# Changing a minibinder against a YlxR family protein

The target is a YlxR family protein from Chloroflexota.

Target sequence: MAKKGRRKHIPQRTCVVCRRIFPKREVNRIVRSPEGEVHYDPTGKAPGRGAYLCNDIACWEKAVTGNFLDRALKTKLTPAQRAALQEELERRKALPGQTSRSG

Starting binder sequence: MSEEEIEIYMDSIQELFEDAIDDLEEGGPPEGIQEFIEQFNEVYKRVGKKGRRRIYKKFRKYFKKYFELYERLL

Modelled complex:
């Protein structure tokens, strides 16, 4: 059935690991700053190039250990940057229902 | 400021502005517009005349759309 020609734009982002599309408020932004810092950005507004992860713990595990973020951010994560992202992953694993929450 | 640093800044500025436009289209306040202004000003003062012209040309259509939507809500 044909719909009205006007639809509201809802910001959507693709998880770099599973490639599924989510509303932006349901994904987690990892940012590469113009100065080269890479970190989890809970505000979603930090300056830099963004790469997005959904709330699935399996996607986070693959992102922290693999090359998904390196490719998306066009940089190599340093060991310190990986360790910080691992700490965020561990916080998420410790919270019951974390995968059911928006990022 | 290198070309790559400019591109990286422009990526975040564009994201913020697109989200602000989407917020206005949904009838809500344009969240993130203050961060957009701050980041836009930061990159604007760090580039030369040629870079400023490039930034203006890239965002001219977004400015037009933003103000058209804003006027409809008033």
């Amino acid at each position: 059935m044909a719909k009205k020609g006007r639809r509201k734009h809802i910001p959507q982002r693709t998880c770099v690991v599973c490639r599924r599309i989510f509303p932006k408020r349901e994904v987690n932004r990892i940012v590469r700053s113009p100065e080269g810092e890479v970190h989890y950005d809970p505000t979603g507004k930090a300056p830099g190039r963004g790469a997005y992860l959904c709330n699935d713990i399996a996607c986070w595990e693959k992102a922290v250990t693999g090359n998904f973020l390196d490719r998306a951010l066009k940089t190599k994560l340093t060991p310190a940057q990986r360790a910080a992202l691992q700490e965020e992953l561990e916080r998420r694993k410790a919270l019951p229902g974390q995968t059911s929450r928006s990022g | 400021m290198s070309e790559e640093e400019i591109e990286i800044y422009m990526d975040s500025i564009q994201e913020l502005f697109e989200d602000a436009i989407d917020d206005l289209e949904e009838g809500g306040p344009p969240e993130g517009i203050q961060e957009f202004i701050e980041q836009f000003n930061e990159v604007y003062k760090r580039v030369g005349k040629k870079g400023r012209r490039r930034i203006y040309k890239k965002f001219r259509k977004y400015f037009k759309k933003y103000f058209e939507l804003y006027e409809r809500l008033l």

Every structure and binding effect here is computed, not measured.

## Step 1: valine in place of Ile8

Is binding stronger or weaker with valine at binder position 8?

Prediction: Weaker. Ile8, in the binder's first helix, rests against the target's Arg32, Pro34, Gly48 and Arg49. Valine is one carbon shorter and may underfill this patch, though the variant has no reliable pose to confirm that. The starting design remains the baseline.

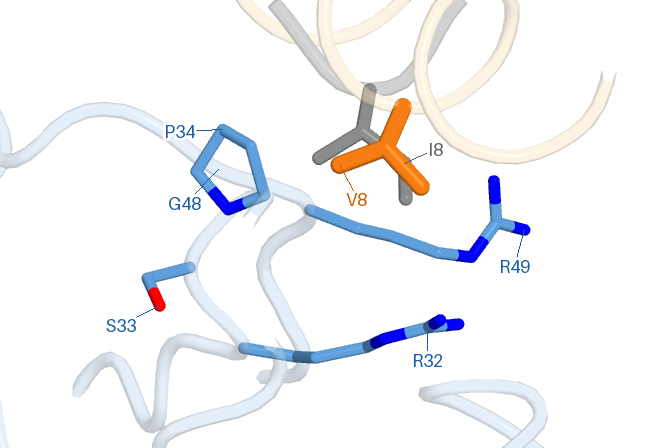
Valine (orange) in place of binder Ile8 (gray), with target Arg32, Ser33, Pro34, Gly48 and Arg49 (blue). In every panel, a dashed line is a polar contact in that particular model; a bond that most other predictions lack is treated as absent in the text.

## Step 2: histidine in place of Glu26

Does binding survive this change intact?

Prediction: Yes, and it improves. Glu26, late in the first helix, only grazes the target's Lys8, His9 and Ile10. Histidine settles against His9, probably because its ring offers a broader surface. Binder Glu35 also gains a salt bridge to target Lys45. This variant becomes the baseline.

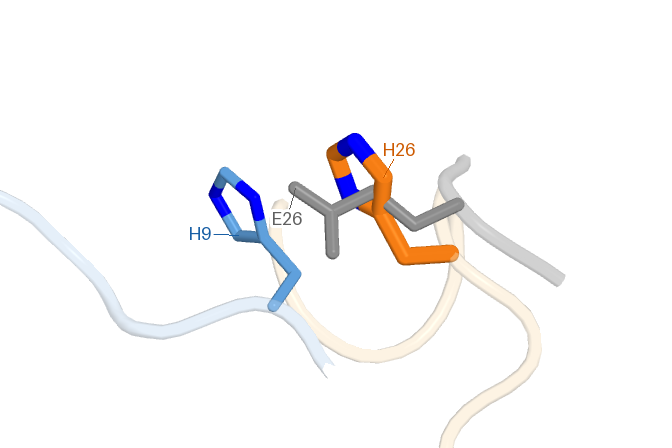
Histidine in place of Glu26 beside target His9, with the old binder laid onto the new pose.

## Step 3: threonine in place of Ile8, aspartate in place of His26

Would dropping this variant mean missing a better binder?

Prediction: No, binding declines sharply. Thr8 keeps the target's Pro34 and Gly48 and hydrogen-bonds to Arg32, but loses Arg49. Asp26 leaves target His9 for Arg7. Either loss of packing could be responsible. The baseline stays.

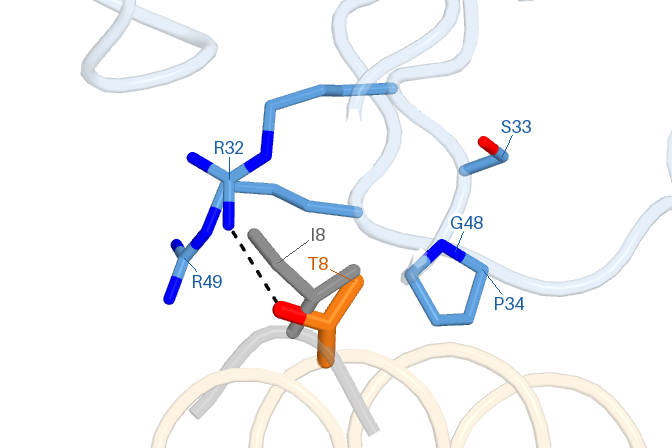
Threonine in place of Ile8, with target Arg32, Pro34, Gly48 and Arg49.

## Step 4: glutamine in place of Glu7, lysine in place of Glu15

Does this pair make binding stronger or weaker?

Prediction: Weaker, and the pose shifts. Glu15, midway along the first helix, forms salt bridges with target Arg13 and Arg29 and hydrogen-bonds to Tyr52. Lys15 instead puts a positive charge near target Arg32. That reversal seems the likelier cause, since Gln7 gives up only a faint touch on target Arg49. Neither change is kept.

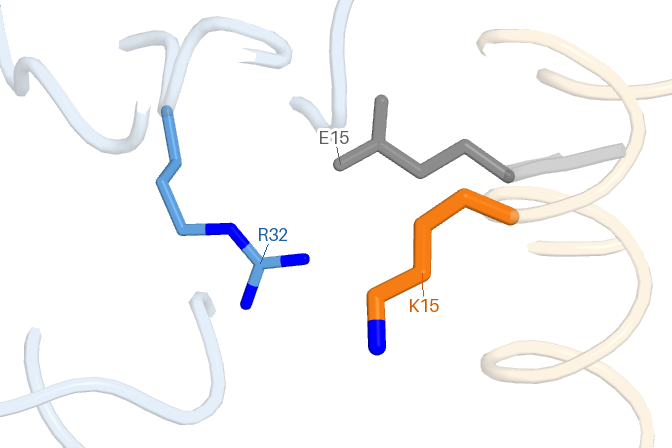
Lysine in place of Glu15 near target Arg32, with the old binder laid onto the new pose.

## Step 5: alanine in place of Pro30

Does binding hold up with alanine here?

Prediction: Yes, it is about equal. Neither residue makes lasting target contact from this spot in the second helix. The bridge from binder Glu35 to target Lys45 disappears, which suggests it is dispensable. The baseline keeps Pro30.

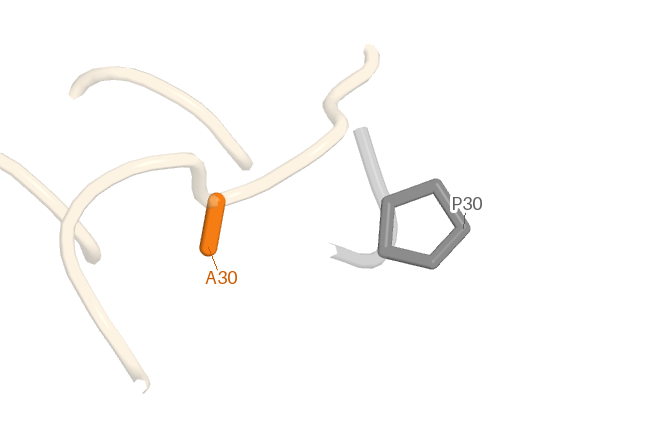
Alanine in place of Pro30, with the old binder laid onto the new pose and no target residue close enough to draw.

## Step 6: threonine in place of Ile8, phenylalanine in place of Asp22

Would skipping this pair mean overlooking a better binder?

Prediction: No, it binds about the same. Thr8 repeats its contacts from step 3. Phe22, in the first helix, trades a hydrogen bond to target His9 for packing across His9, Ile10 and Pro11. Binder Asp11 stops packing against target Arg49, and binder Glu5 nears the like-charged target Glu35. Either threonine costs little or phenylalanine makes up for it. The baseline stands.

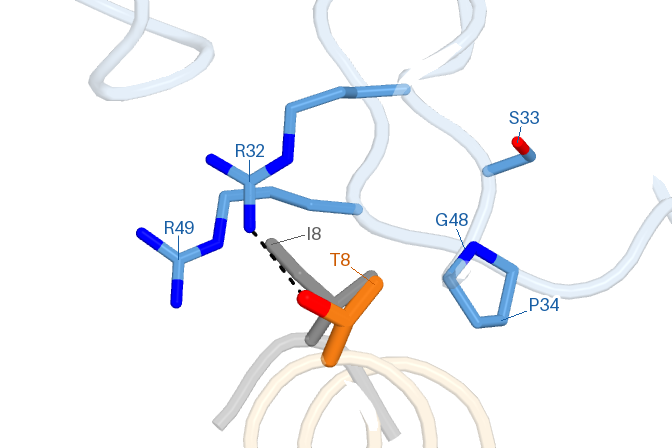
Threonine in place of Ile8 beside target Arg32, Pro34, Gly48 and Arg49.

## Step 7: aspartate in place of Gly32

Which word fits this variant's binding, stronger or weaker?

Prediction: Weaker. Binder Gly32, in the second helix, has no steady target contact, whereas aspartate forms a salt bridge with target Lys45. However, binder Glu35 loses its own bridge to that lysine, so the new one may be only a swap. Binder Asp22 gains packing on target Pro11, while Asp11 loses it on target Arg49. These exchanges do not clearly explain the decline. Gly32 stays.

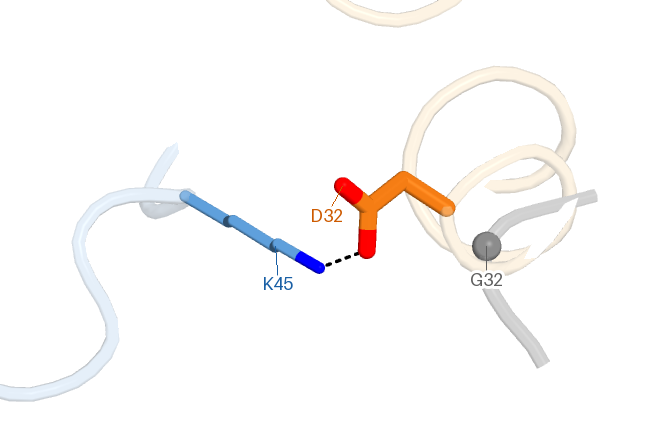
Aspartate in place of Gly32 beside target Lys45, with the old binder laid onto the new pose.

## Step 8: asparagine in place of both Asp19 and Gly27

Does binding survive the two asparagines?

Prediction: No, it weakens greatly, leaving no dependable pose. Asp19, in the first helix, lies against target Pro11 and forms salt bridges with Arg13 and Lys24. Asparagine has a similar shape but no charge. Gly27 only brushes target Arg6, though its loop may need glycine's flexibility, so either change could matter. Neither is kept.

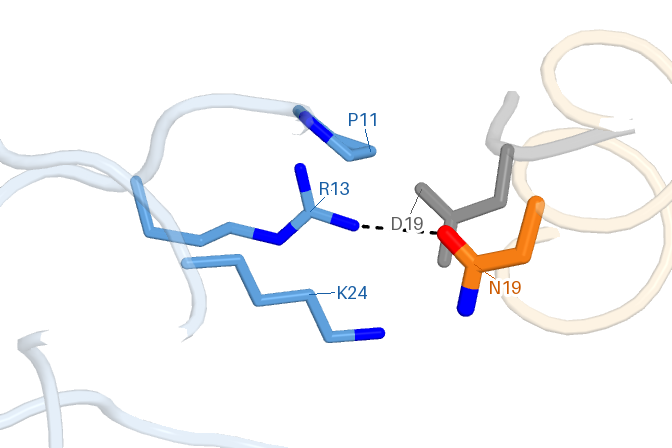
Asparagine in place of Asp19, with target Pro11, Arg13 and Lys24.

## Step 9: serine in place of Glu15, glutamate in place of Asp19

Would leaving this variant out cost a better binder?

Prediction: No, binding falls steeply and the pose is uncertain. Serine lacks the charge and reach that Glu15 offers target Arg13 and Arg29. Glu19 keeps its charge, but its extra length may fit poorly between target Arg13 and Lys24. The two effects cannot be separated, and the baseline stays.

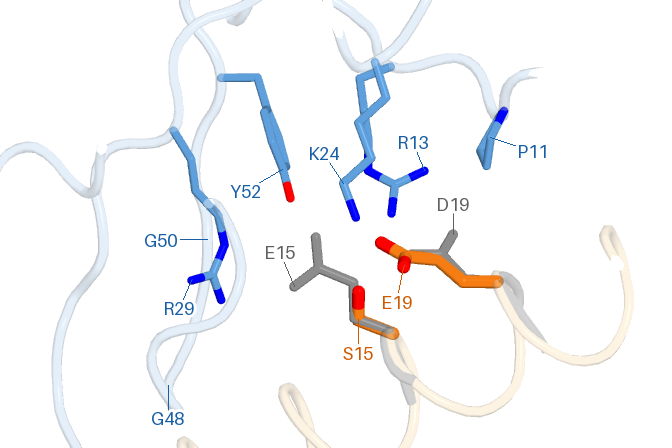
Serine in place of Glu15 and glutamate in place of Asp19, laid onto the earlier pose near target Arg13, Lys24, Arg29 and Tyr52.

## Step 10: asparagine in place of Asp19, phenylalanine in place of Glu35

Is binding stronger or weaker with these together?

Prediction: Much weaker, with no trustworthy pose. Phe35 cannot form the second helix's salt bridge to target Lys45, but step 5 loses that bridge harmlessly. Suspicion therefore falls more on neutralizing Asp19, which faces target Arg13 and Lys24. The baseline is unchanged.

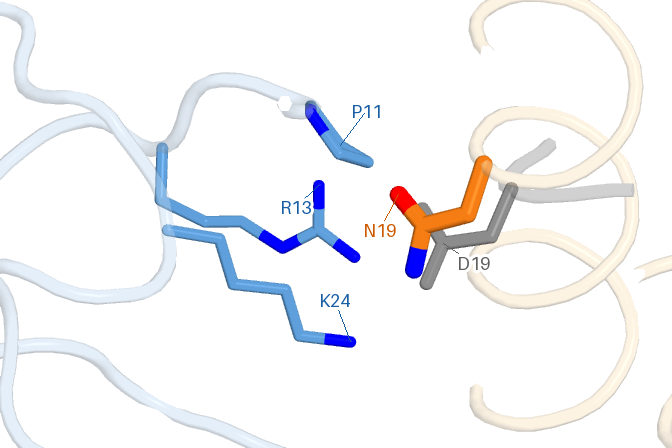
Asparagine in place of Asp19, laid onto the earlier pose near target Pro11, Arg13 and Lys24.

## Step 11: valine in place of Asp19

Does binding come through this change intact?

Prediction: No, it drops sharply and no clear pose emerges. This time the loss belongs to position 19 alone. Valine might pack against target Pro11, but it cannot pair with Arg13 or Lys24, which suggests that those salt bridges are central. Asp19 stays.

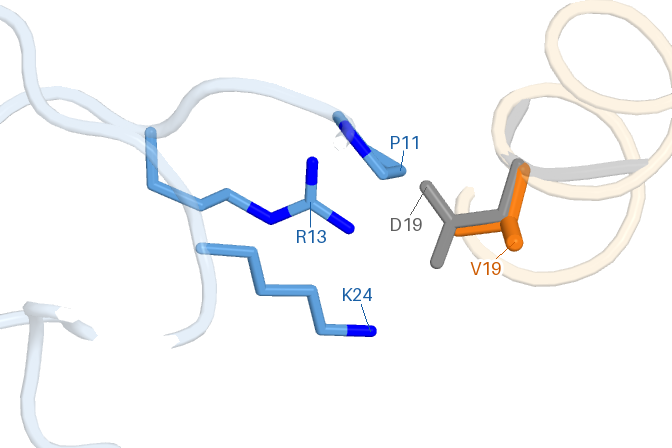
Valine in place of Asp19, laid onto the earlier pose near target Pro11, Arg13 and Lys24.

## Step 12: lysine in place of Glu15, glutamine in place of Asp22

Would discarding this pair mean losing a better binder?

Prediction: No, binding is far weaker and the pose unresolved. Lysine is likely repelled by target Arg13 and Arg29, which attract Glu15. Gln22 may also disturb the hydrogen bond that Asp22 makes to target His9. Neither change carries forward.

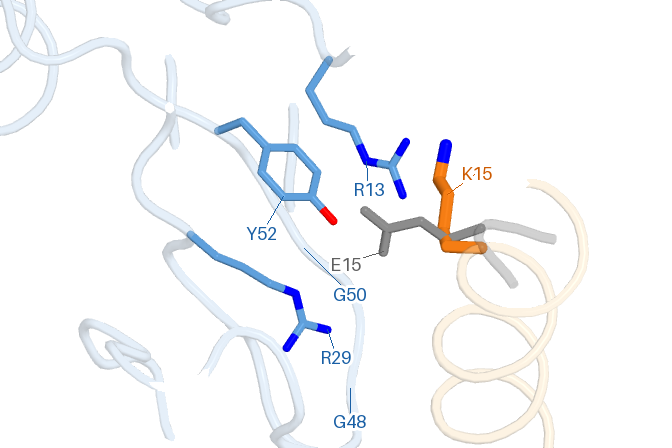
Lysine in place of Glu15, with target Arg13, Arg29 and Tyr52.

## Step 13: serine in place of Glu7, histidine in place of Gln39

Do these changes leave binding stronger or weaker?

Prediction: Weaker. Glu7 and Gln39 only graze target Arg49 and Lys45, respectively. Ser7 hydrogen-bonds to Arg49, and His39, in the second helix, leans on target Pro47. These gains do not explain the decline, though losing a negative charge near an arginine might contribute. The baseline holds.

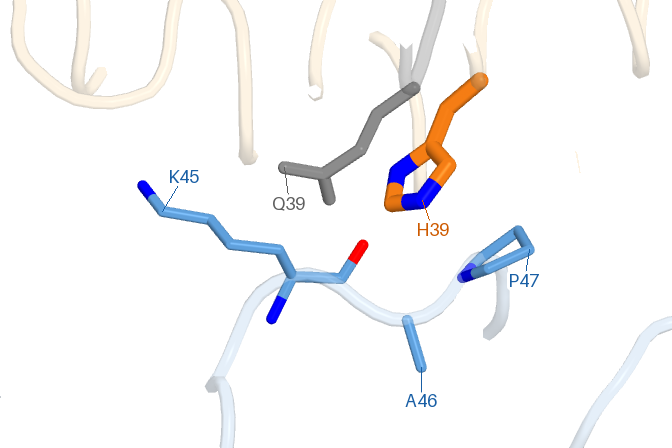
Histidine in place of Gln39 near target Lys45, Ala46 and Pro47, with the old binder laid onto the new pose.

## Step 14: phenylalanine in place of Ile6

Does binding withstand the larger side chain?

Prediction: Yes, it stays about the same. Position 6 is in the first helix, but neither residue steadily touches the target, which probably explains the tolerance. Binder Asp11 loses its packing on target Arg49 without evident cost. The baseline keeps Ile6.

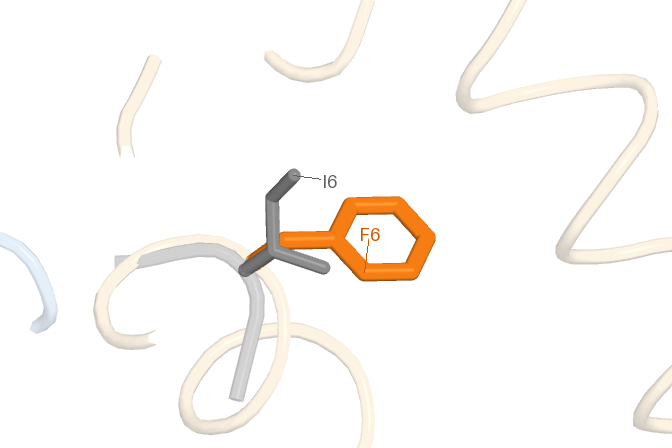
Phenylalanine in place of Ile6, with no target residue close enough to draw.

## Step 15: glutamate in place of Ile8, serine in place of His26

Would passing over this variant mean missing a better binder?

Prediction: No, binding declines steeply and no firm pose is found. Glutamate might seem suited to target Arg32 and Arg49, but Ile8 also covers Pro34 and Gly48, where a charge may be unwelcome. Serine removes the ring that meets target His9. Either could explain the loss, and neither is kept.

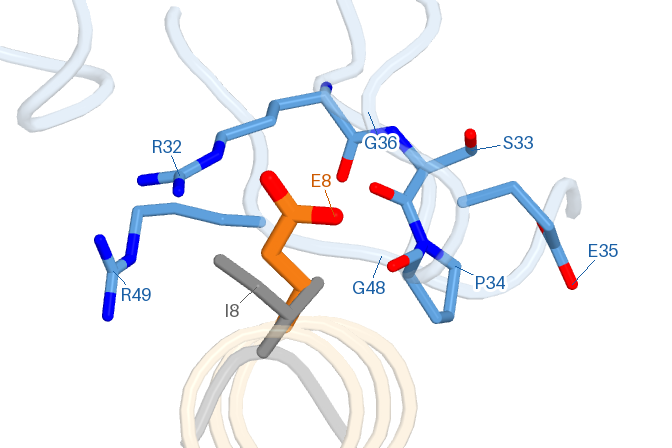
Glutamate in place of Ile8, laid onto the earlier pose near target Arg32, Pro34, Gly48 and Arg49.

## Step 16: phenylalanine in place of Ile8

Is binding stronger or weaker with a ring here?

Prediction: Much weaker, without a reliable pose. The ring may be too bulky for the space among target Arg32, Pro34, Gly48 and Arg49. Since valine also loses ground, fit appears to matter more than hydrophobicity alone. Ile8 stays.

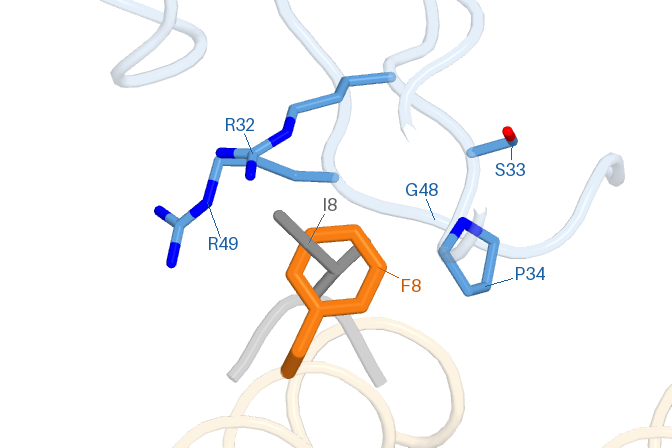
Phenylalanine in place of Ile8, with target Arg32, Pro34, Gly48 and Arg49.

## Step 17: glutamine in place of both Glu15 and His26

Does binding survive the two glutamines?

Prediction: No, it weakens greatly and the pose is uncertain. Gln15 could still hydrogen-bond to target Tyr52 but cannot form salt bridges with Arg13 and Arg29. Gln26 lacks the ring that lies against target His9. Both may contribute, and the baseline remains.

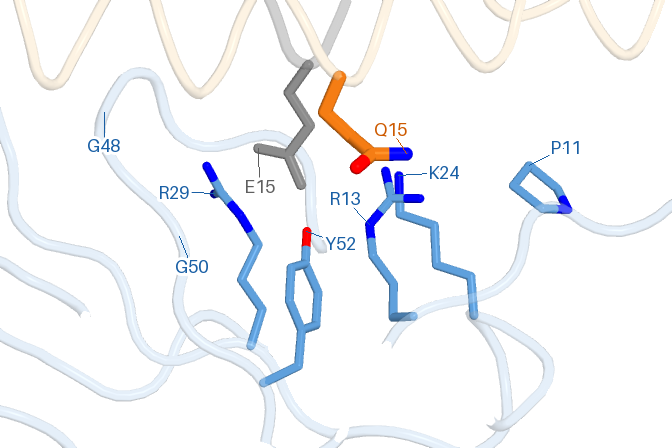
Glutamine in place of Glu15, laid onto the earlier pose near target Arg13, Arg29 and Tyr52.

## Step 18: serine in place of Pro29, arginine in place of Glu68

Would dropping this pair mean missing a better binder?

Prediction: Yes, it binds far better. Pro29, in the loop after the first helix, has no lasting target contact, while serine nestles against target Arg7 and Lys8. Binder Asp23 now packs against Lys8 and hydrogen-bonds to the backbone of target His9, and binder His26 also hydrogen-bonds to His9. The bridge from binder Glu35 to target Lys45 is lost.

Removing proline may free the loop to meet the target's N-terminal stretch. Position 68, in the third helix, has no steady target contact either way, but neither change is tested alone, so the credit cannot be assigned. Both enter the baseline.

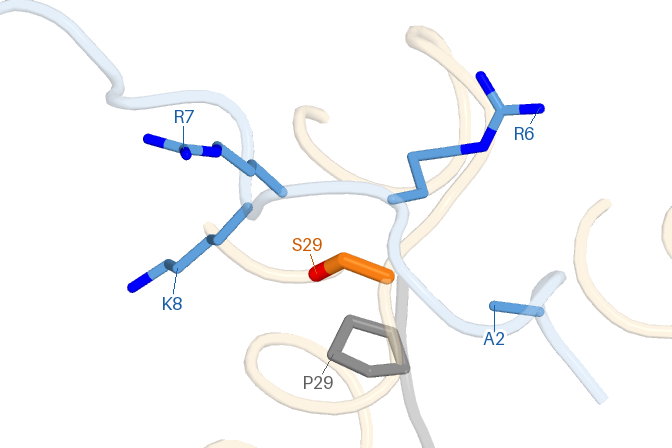
Serine in place of Pro29, with target Ala2, Arg6, Arg7 and Lys8.

## The resulting design

The best design overall carries His26, Ser29 and Arg68. It is predicted to bind far better than the starting design, and its modelled interface is well defined.

Final binder sequence: MSEEEIEIYMDSIQELFEDAIDDLEHGGSPEGIQEFIEQFNEVYKRVGKKGRRRIYKKFRKYFKKYFRLYERLL

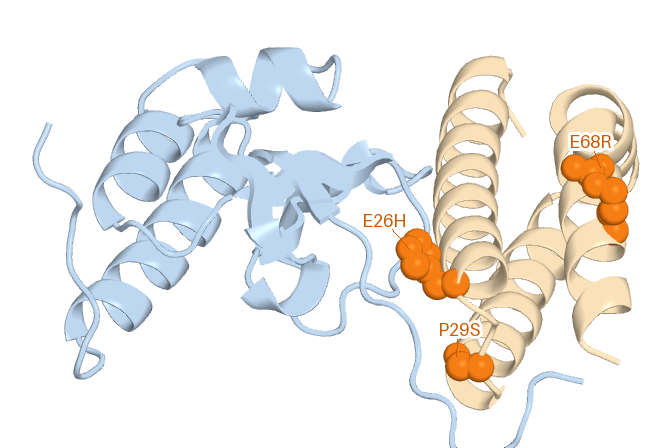
The whole final complex, with the target pale blue, the binder pale orange and the side chains that differ from the start as orange spheres.

## What this target wants from a binder

The predictions favor an acidic first helix facing the target's basic residues. Binder Asp19 pairs with Arg13 and Lys24, and Glu15 with Arg13, Arg29 and Tyr52. Every variant altering either fares worse, though only position 19 is changed alone. Binder Glu4 and Asp11 add salt bridges to target Arg32 and Arg49, but are not varied.

At binder position 8, the predictions favor a medium-sized hydrophobic side chain against target Pro34 and Gly48. Valine and phenylalanine both fall short of isoleucine, and threonine breaks even only alongside Phe22.

They also favor engaging the target's N-terminal stretch, with binder His26 against His9 and, in the best design, Ser29 against Arg7 and Lys8. Binder positions 6 and 30 tolerate the changes tried.

The main things to avoid are neutralizing or reversing the charges at binder positions 15 and 19, and adding bulk at position 8. Nor is a new contact enough on its own: Asp32, and Ser7 with His39, gain contacts yet weaken predicted binding.